The starting design was a helical minibinder of 72 residues that lay with its second and third helices against its target, a helix-turn-helix transcriptional regulator from Corynebacterium. All structures and binding changes described here are computational predictions, not experimental observations.

Target sequence: MSTAPRKAPDKVTIEIASLLREHAARRQMTQRHIAAYTDLSTSQTSRYLRGESSPNIHEYVTLCEAVGAHPDTLLAQALHNIRWREQYADGDEHAVPIEGQIRYNLDPRNFPPSGPST

Starting design: SYRERYARLSPREKRIFDRLAEETKDFFGGLADKLLEETAGAGEEERRRRFEEFADVVFDFLVNMMRRELAQ

Predicted structure:
Amino acid sequence: MSTAPRKAPDKVTIEIASLLREHAARRQMTQRHIAAYTDLSTSQTSRYLRGESSPNIHEYVTLCEAVGAHPDTLLAQALHNIRWREQYADGDEHAVPIEGQIRYNLDPRNFPPSGPST
Amino acid sequence: SYRERYARLSPREKRIFDRLAEETKDFFGGLADKLLEETAGAGEEERRRRFEEFADVVFDFLVNMMRRELAQ
């Protein structure tokens, strides 16, 4: 009966929004360009790109197309990024031991990152 | 149906599929909530058709991601 508060967005929706913004930035696309491509209002586009609400499936596919991403690839990348983030957050000592974390931060090979086309 | 397609997956495929489904359930749940809102005024048969189509699309996403992992 009462108006329910808006549910907090899930971590995958948030990561998807971040990836969409990254792809848009690489293509130098404004939110207005994305809104025009997807036939969404600029307000709704902004909410989706901030991860504040869930699109429908058609809107998700069209947002991906607008920024030059494949929808299944973008979702797979989002899950990959979350798994790596949670692996570290769960204190995975075997992946990056505490001693290794200190050395990683001081290792000249990691700072600045070389950006290898190697 | 997707139940039959799922039943035909190997045990290894099922393990990957189930993990991916669990990881994406809230994401697809949000998409499903949007579809529910959009079909509020539709007839029962149209709502059922739209949700069956949605379920098939979600299943295809999960299978594609599973196959991507198996290829790695």
């Amino acid at each position: 009966m009462s108006t329910a508060p808006r549910k907090a967005p899930d971590k995958v929706t948030i990561e998807i929004a971040s990836l969409l913004r990254e792809h848009a930035a690489r293509r130098q696309m404004t939110q207005r360009h994305i809104a025009a491509y997807t036939d969404l209002s600029t307000s709704q586009t902004s909410r989706y790109l901030r991860g504040e609400s869930s699109p429908n499936i058609h809107e998700y596919v069209t947002l991906c197309e607008a920024v030059g991403a494949h929808p299944d690839t973008l979702l797979a990348q989002a899950l990959h990024n979350i798994r790596w983030r949670e692996q570290y957050a769960d204190g995975d000592e075997h992946a990056v031991p505490i001693e290794g974390q200190i050395r990683y931060n001081l290792d000249p090979r990691n700072f600045p990152p070389s950006g290898p086309s190697t | 149906s997707y139940r039959e397609r799922y039943a035909r997956l190997s045990p290894r495929e099922k393990r990957i599929f189930d993990r991916l489904a669990e990881e994406t359930k809230d994401f697809f749940g949000g998409l499903a909530d949007k579809l529910l809102e959009e079909t509020a005024g539709a007839g029962e048969e149209e709502r059922r058709r739209r949700f069956e189509e949605f379920a098939d699309v979600v299943f295809d996403f999960l299978v594609n991601m599973m196959r991507r992992e198996l290829a790695q």

On the binder's second helix, Thr24, Phe27, Phe28 and Leu31 covered a largely nonpolar target surface that included Val12, Ile57, Tyr60 and Leu75. From the third helix, Phe54, Val57, Phe61 and Met65 extended this patch, and salt bridges formed around it. The starting design served as the first reference, the best design so far, against which a mutant was judged. All substitutions were in the binder.

The first mutant combined Phe27Ala with Lys34Asn, and computed binding went down sharply. Phe27 had rested against the target's Val12, Thr13, Tyr60 and Leu75, while Lys34 had hydrogen-bonded to its Tyr48 and paired with its Glu59. The mutant could not be placed reliably. Losing the ring, the charge or both may have been responsible.

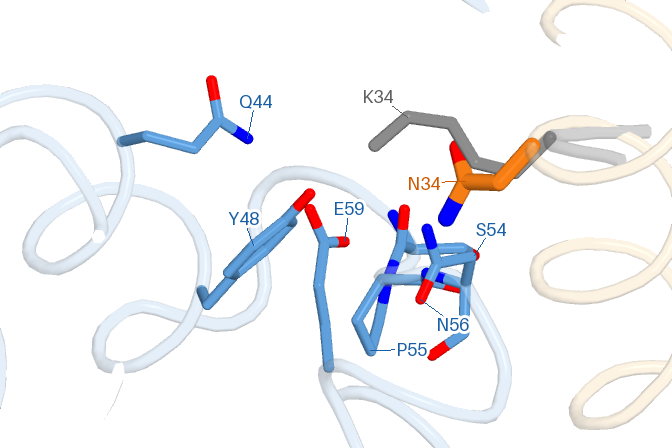
Lys34Asn is shown on the reference pose near target Tyr48 and Glu59, with the old side chain gray, the new one orange and target residues blue. These views use one predicted model apiece and draw its polar contacts as dashes; the text goes by what most predictions agree on, which may be fewer bonds.

Met65Tyr with Arg68Thr came out far behind in the prediction, with no dependable bound arrangement. Met65 had lain on the target's Leu75 and Ala76, and Arg68 had engaged its Asp72 and Thr73. A rigid ring may fit poorly where methionine can bend, and threonine has neither the reach nor the charge of arginine.

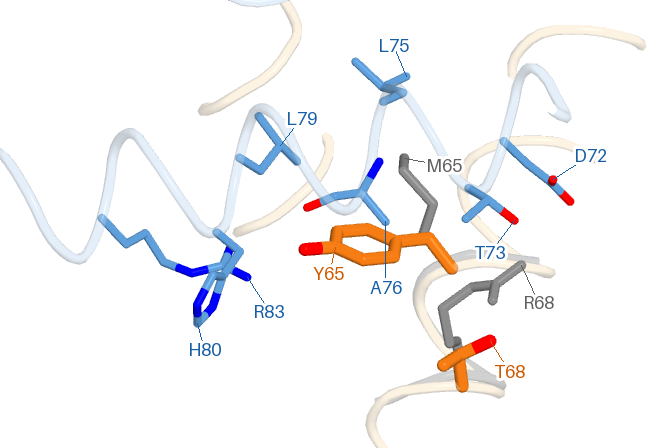
Met65Tyr and Arg68Thr are overlaid on the reference pose beside target Asp72, Thr73, Leu75 and Ala76.

Leu31Ala and Phe61Ser together were predicted to impair binding severely. Leu31 had covered the target's Pro55, Asn56 and Ile57, and Phe61 its Tyr60, Pro71 and Asp72. No convincing complex emerged, plausibly because both contact helices gave up nonpolar surface at once.

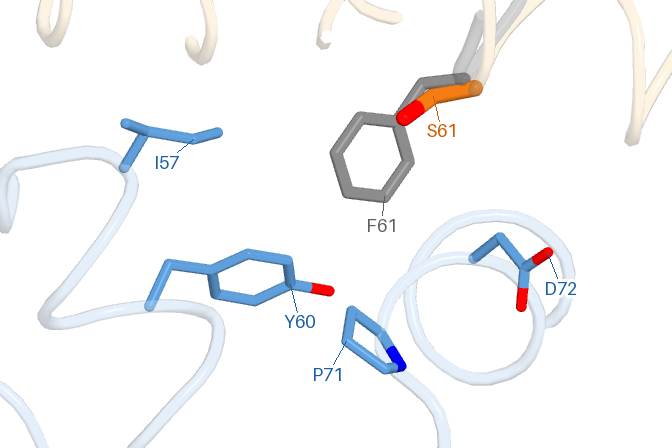
Phe61Ser appears on the reference pose with target Ile57, Tyr60, Pro71 and Asp72.

With Gly30Ser and Glu69Tyr, computed binding fell steeply. The serine only grazed the target's Asp10 and Ser54, and the tyrosine found no lasting partner to replace the glutamate's salt bridge with target Arg83. The binder shifted, bringing its Phe27 against target Ile16, but this apparently did not compensate.

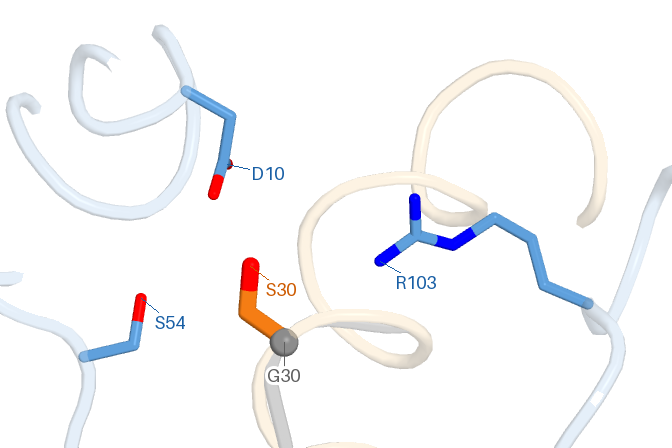
Gly30Ser is drawn in the mutant's pose near target Asp10 and Ser54.

The single substitution Leu36Glu came out far ahead in the prediction and became the reference. Neither side chain at this second-helix position held a steady contact with the target. The pose changed, and the binder's Arg3 came to rest against target Asp107. The benefit was presumably indirect, and the contacts alone did not explain its size.

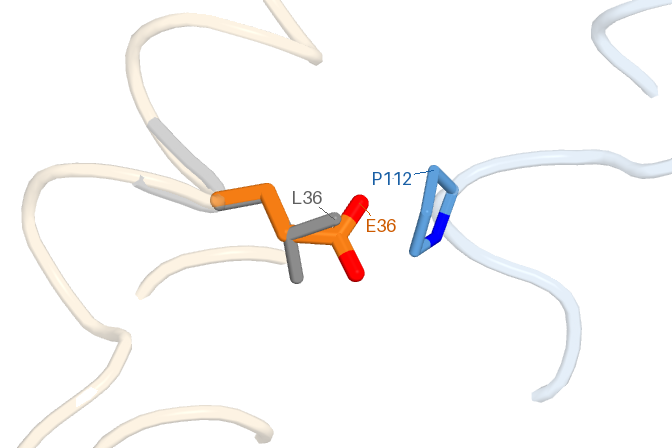
Leu36Glu is drawn in the mutant's pose with target Pro112.

Adding Glu23Phe and Glu38Thr to this reference drove computed binding far down and left the binder's placement uncertain. Glu23 had leaned on the target's Leu79 and paired with its Arg83, while Glu38 had hydrogen-bonded to its Asn56. Threonine removed a negative charge from beside target Glu59, but any relief was probably outweighed by the lost polar links or the bulk of phenylalanine.

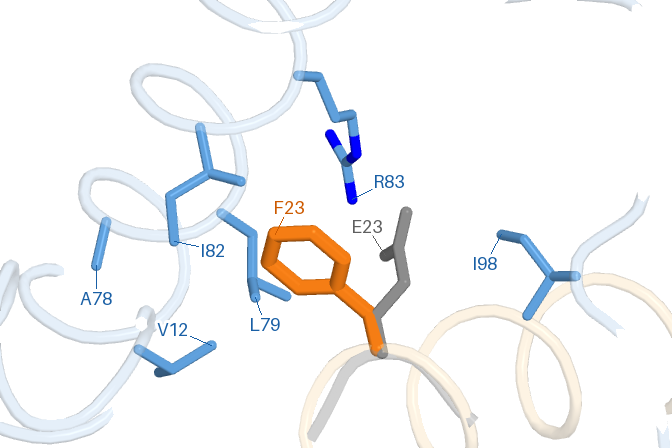
Glu23Phe is overlaid on the reference pose near target Leu79, Ile82 and Arg83.

The mutant carrying Lys34Tyr and Glu52Trp was predicted to bind much more weakly, and its pose was unreliable. Glu52 had touched target Pro108, whereas Lys34 had combined packing, a hydrogen bond and a salt bridge. Tyrosine cannot offer target Glu59 a positive charge, a likely cost, although the tryptophan may also have interfered.

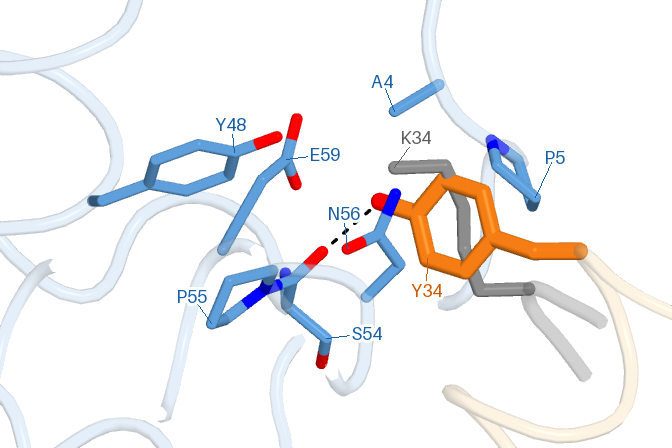
Lys34Tyr is shown among target Tyr48, Pro55, Asn56 and Glu59.

Gly29Phe alone lowered computed binding greatly. Neither residue had a stable target contact at this second-helix site, yet the binder's Arg3 lost its packing and salt bridge with target Asp107. The large ring may have disturbed the binder's own packing, but the contacts gave no direct explanation.

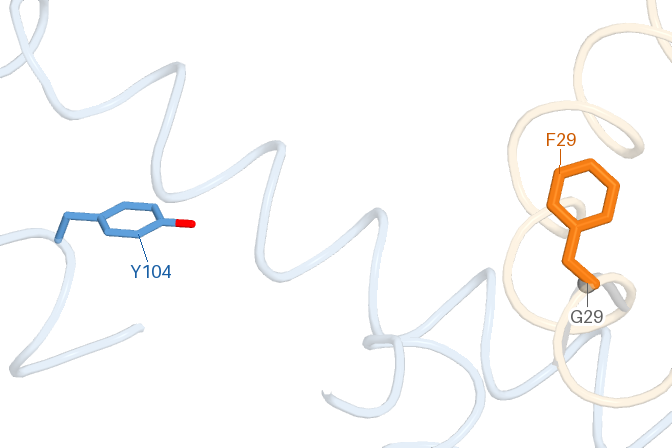
Gly29Phe is shown with target Tyr104.

Phe51Ile paired with Ala55Leu finished far behind in the prediction. On the third helix, Phe51 had met target Pro112 and Ala55 had met target Phe111, and neither replacement kept its contact. The binder moved, parting its Arg3 from target Asp107 and its Leu31 from target Pro55. Since both sites stayed nonpolar, shape appeared to matter.

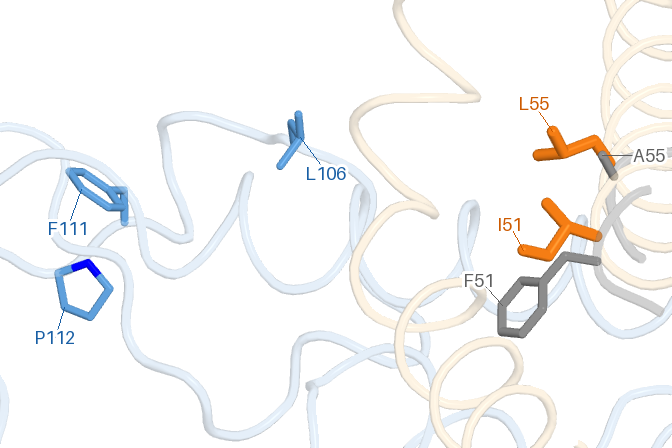
Phe51Ile and Ala55Leu appear with target Leu106, Phe111 and Pro112.

Lys25Trp with Phe27Lys was predicted to impair binding heavily, and no trustworthy pose was found. Lys25 had merely brushed target Gln101, whereas Phe27 had sat among mostly nonpolar side chains, where burying a charge would be costly. That reading agreed with the mutant containing Phe27Ala, although neither changed position 27 alone.

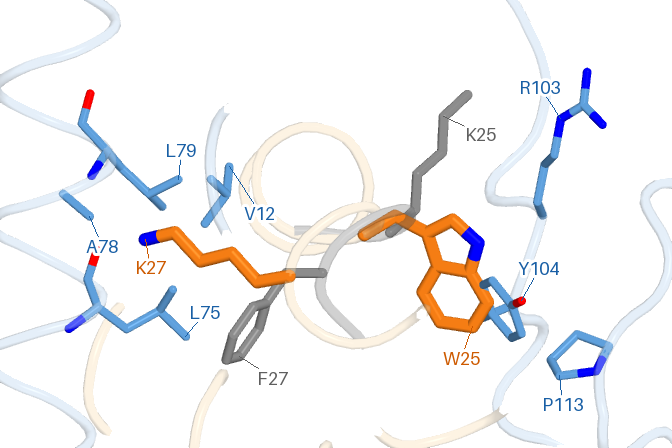
Lys25Trp and Phe27Lys are overlaid on the reference pose with target Val12, Leu75, Arg103 and Tyr104.

When Tyr2Ala was combined with Met65Ile, computed binding went up, and both joined Glu36 in the reference. Alanine gave up the tyrosine's packing and backbone hydrogen bonds around the target's Leu106 and Asp107, and the binder's Arg3 also let go of Asp107. Ile65 stayed on target Leu75 and Ala76 while leaving Asp72. A compact, less flexible side chain may have suited that patch, but no new contact accounted for the gain.

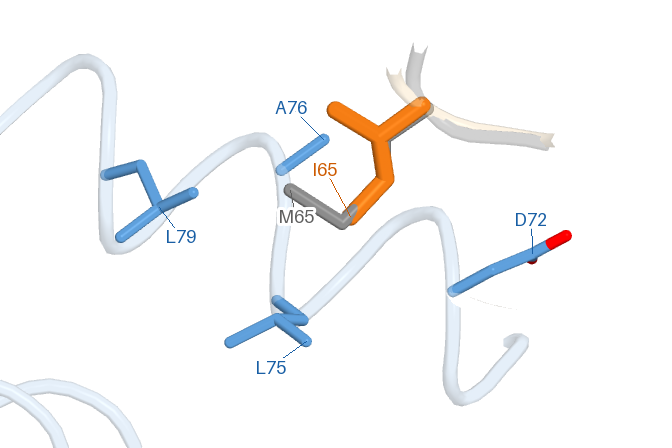
Met65Ile is shown beside target Asp72, Leu75, Ala76 and Leu79.

Asp33Gln and Glu38Lys together came out behind in the prediction. Asp33 had paired with target Lys7 and Glu38 had hydrogen-bonded to target Asn56, but neither new residue held a partner. In the altered pose, the binder's Lys34 also lost its salt bridge to target Glu59, suggesting that these neighboring polar links supported one another.

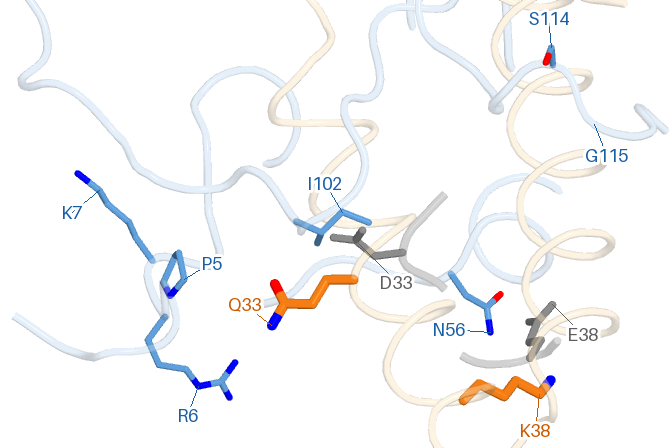
Asp33Gln and Glu38Lys appear with target Lys7 and Asn56.

For Lys34Gln with Glu52Tyr, the prediction was a large loss of binding. Gln34 kept a hydrogen bond to the backbone of target Ser54 but none of the lysine's other interactions. Tyr52 gained contacts along target Pro112 to Ser114, yet the binder shifted, lifting its Thr24 and Phe27 off target Leu75, and Phe27 off target Tyr60. New peripheral contacts seemed a poor exchange for central ones.

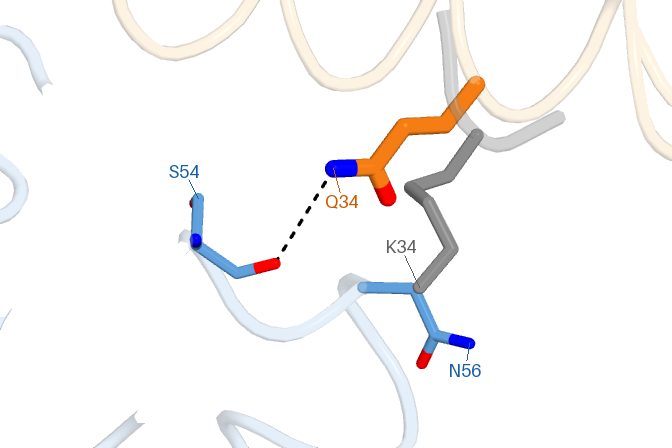
Lys34Gln is drawn in the mutant's pose with target Ser54 and Asn56.

Gly30Phe plus Phe59Leu sent computed binding down markedly. Phe30 reached the target's Lys7, Asp10 and Ser54, but the binder was displaced and its Leu31 left target Pro55. The ring may have acted as a wedge. Position 59 had no steady target contact in either form, though leucine could have altered the binder's internal packing.

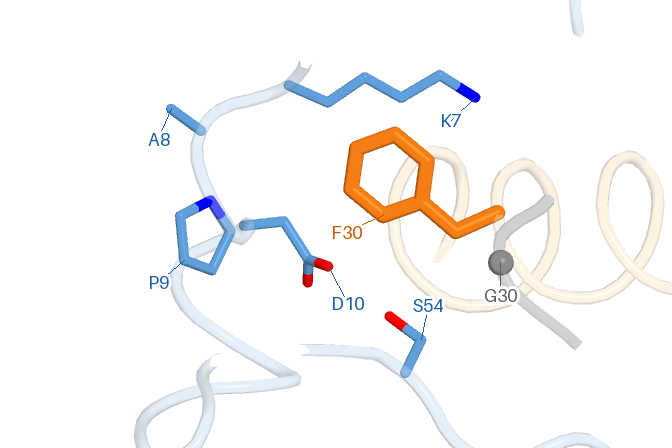
Gly30Phe is shown near target Lys7, Asp10 and Ser54.

Glu22Ala left computed binding essentially unchanged and was not retained. Glutamate had rested on target Ile102, while alanine only skimmed target Ile98, so the original contact probably contributed little.

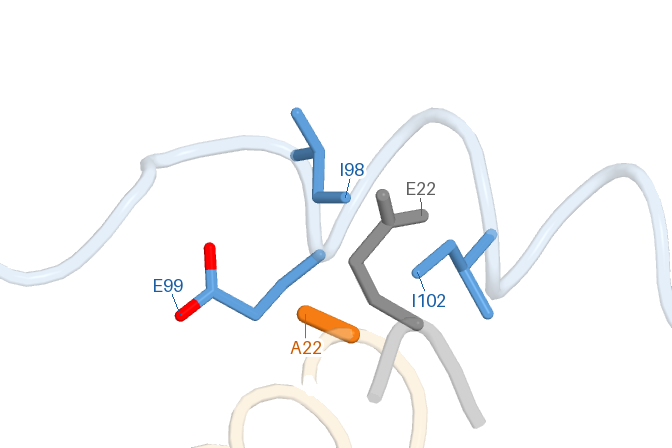
Glu22Ala appears with target Ile98, Glu99 and Ile102.

Phe61Ile together with Val63Ala was predicted to improve binding, and both were kept. Phe61 had touched the target's Ile57, Tyr60, Pro71 and Asp72, of which Ile61 retained only Asp72, and position 63 had no persistent contact before or after. The pose shifted, so smaller, still nonpolar side chains may have let the third helix settle better. Neither substitution could be credited separately.

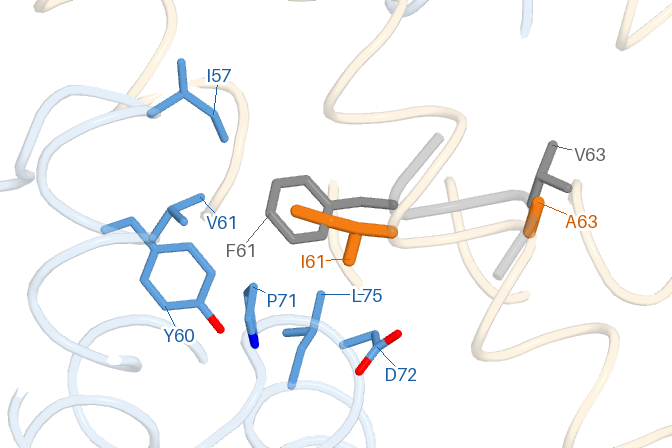
Phe61Ile and Val63Ala are shown with target Ile57, Tyr60, Pro71 and Asp72.

This mutant was the best design overall. It carried Tyr2Ala, Leu36Glu, Phe61Ile, Val63Ala and Met65Ile, and stood far ahead of the starting design in predicted binding.

Final design: SARERYARLSPREKRIFDRLAEETKDFFGGLADKLEEETAGAGEEERRRRFEEFADVVFDILANIMRRELAQ

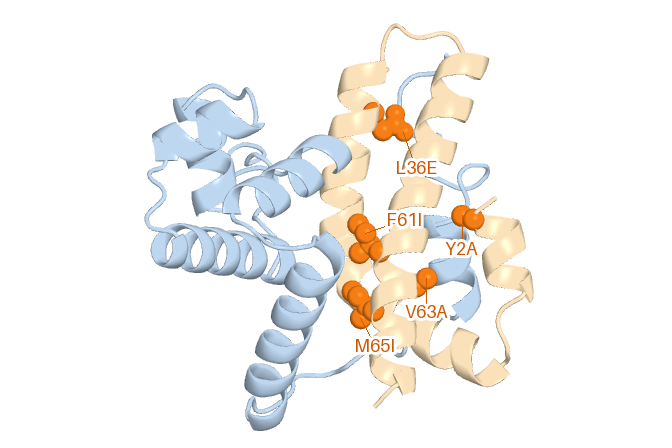
The final complex is shown with the target pale blue, the binder pale orange and the side chains that differ from the start as orange spheres.

The predictions favored a nonpolar center surrounded by matched polar groups. In the confidently modelled final interface, the binder's Phe27, Phe28, Leu31, Phe54 and Val57 covered the target surface around Ile57, Tyr60 and Leu75. Isoleucine at binder positions 61 and 65 featured in improved designs, whereas mutants with Ser61 or Tyr65 fared badly. At the rim, the preferred designs kept Lys34 for target Tyr48 and Glu59, Glu38 for target Asn56, Arg68 for target Asp72, and Glu23 and Glu69 for target Arg83. These assignments rested on modelled contacts and paired substitutions, so their individual weights remained uncertain.

Single substitutions gave the clearest preferences, both away from steady target contact: glutamate over leucine at binder position 36, and glycine over phenylalanine at 29. The predictions also disfavored mutants that shrank or charged position 27, replaced Lys34, enlarged Gly30 or reshaped Phe51 and Ala55. They favored preserving the central packing and its flanking salt bridges over adding bulky side chains to reach more of the target.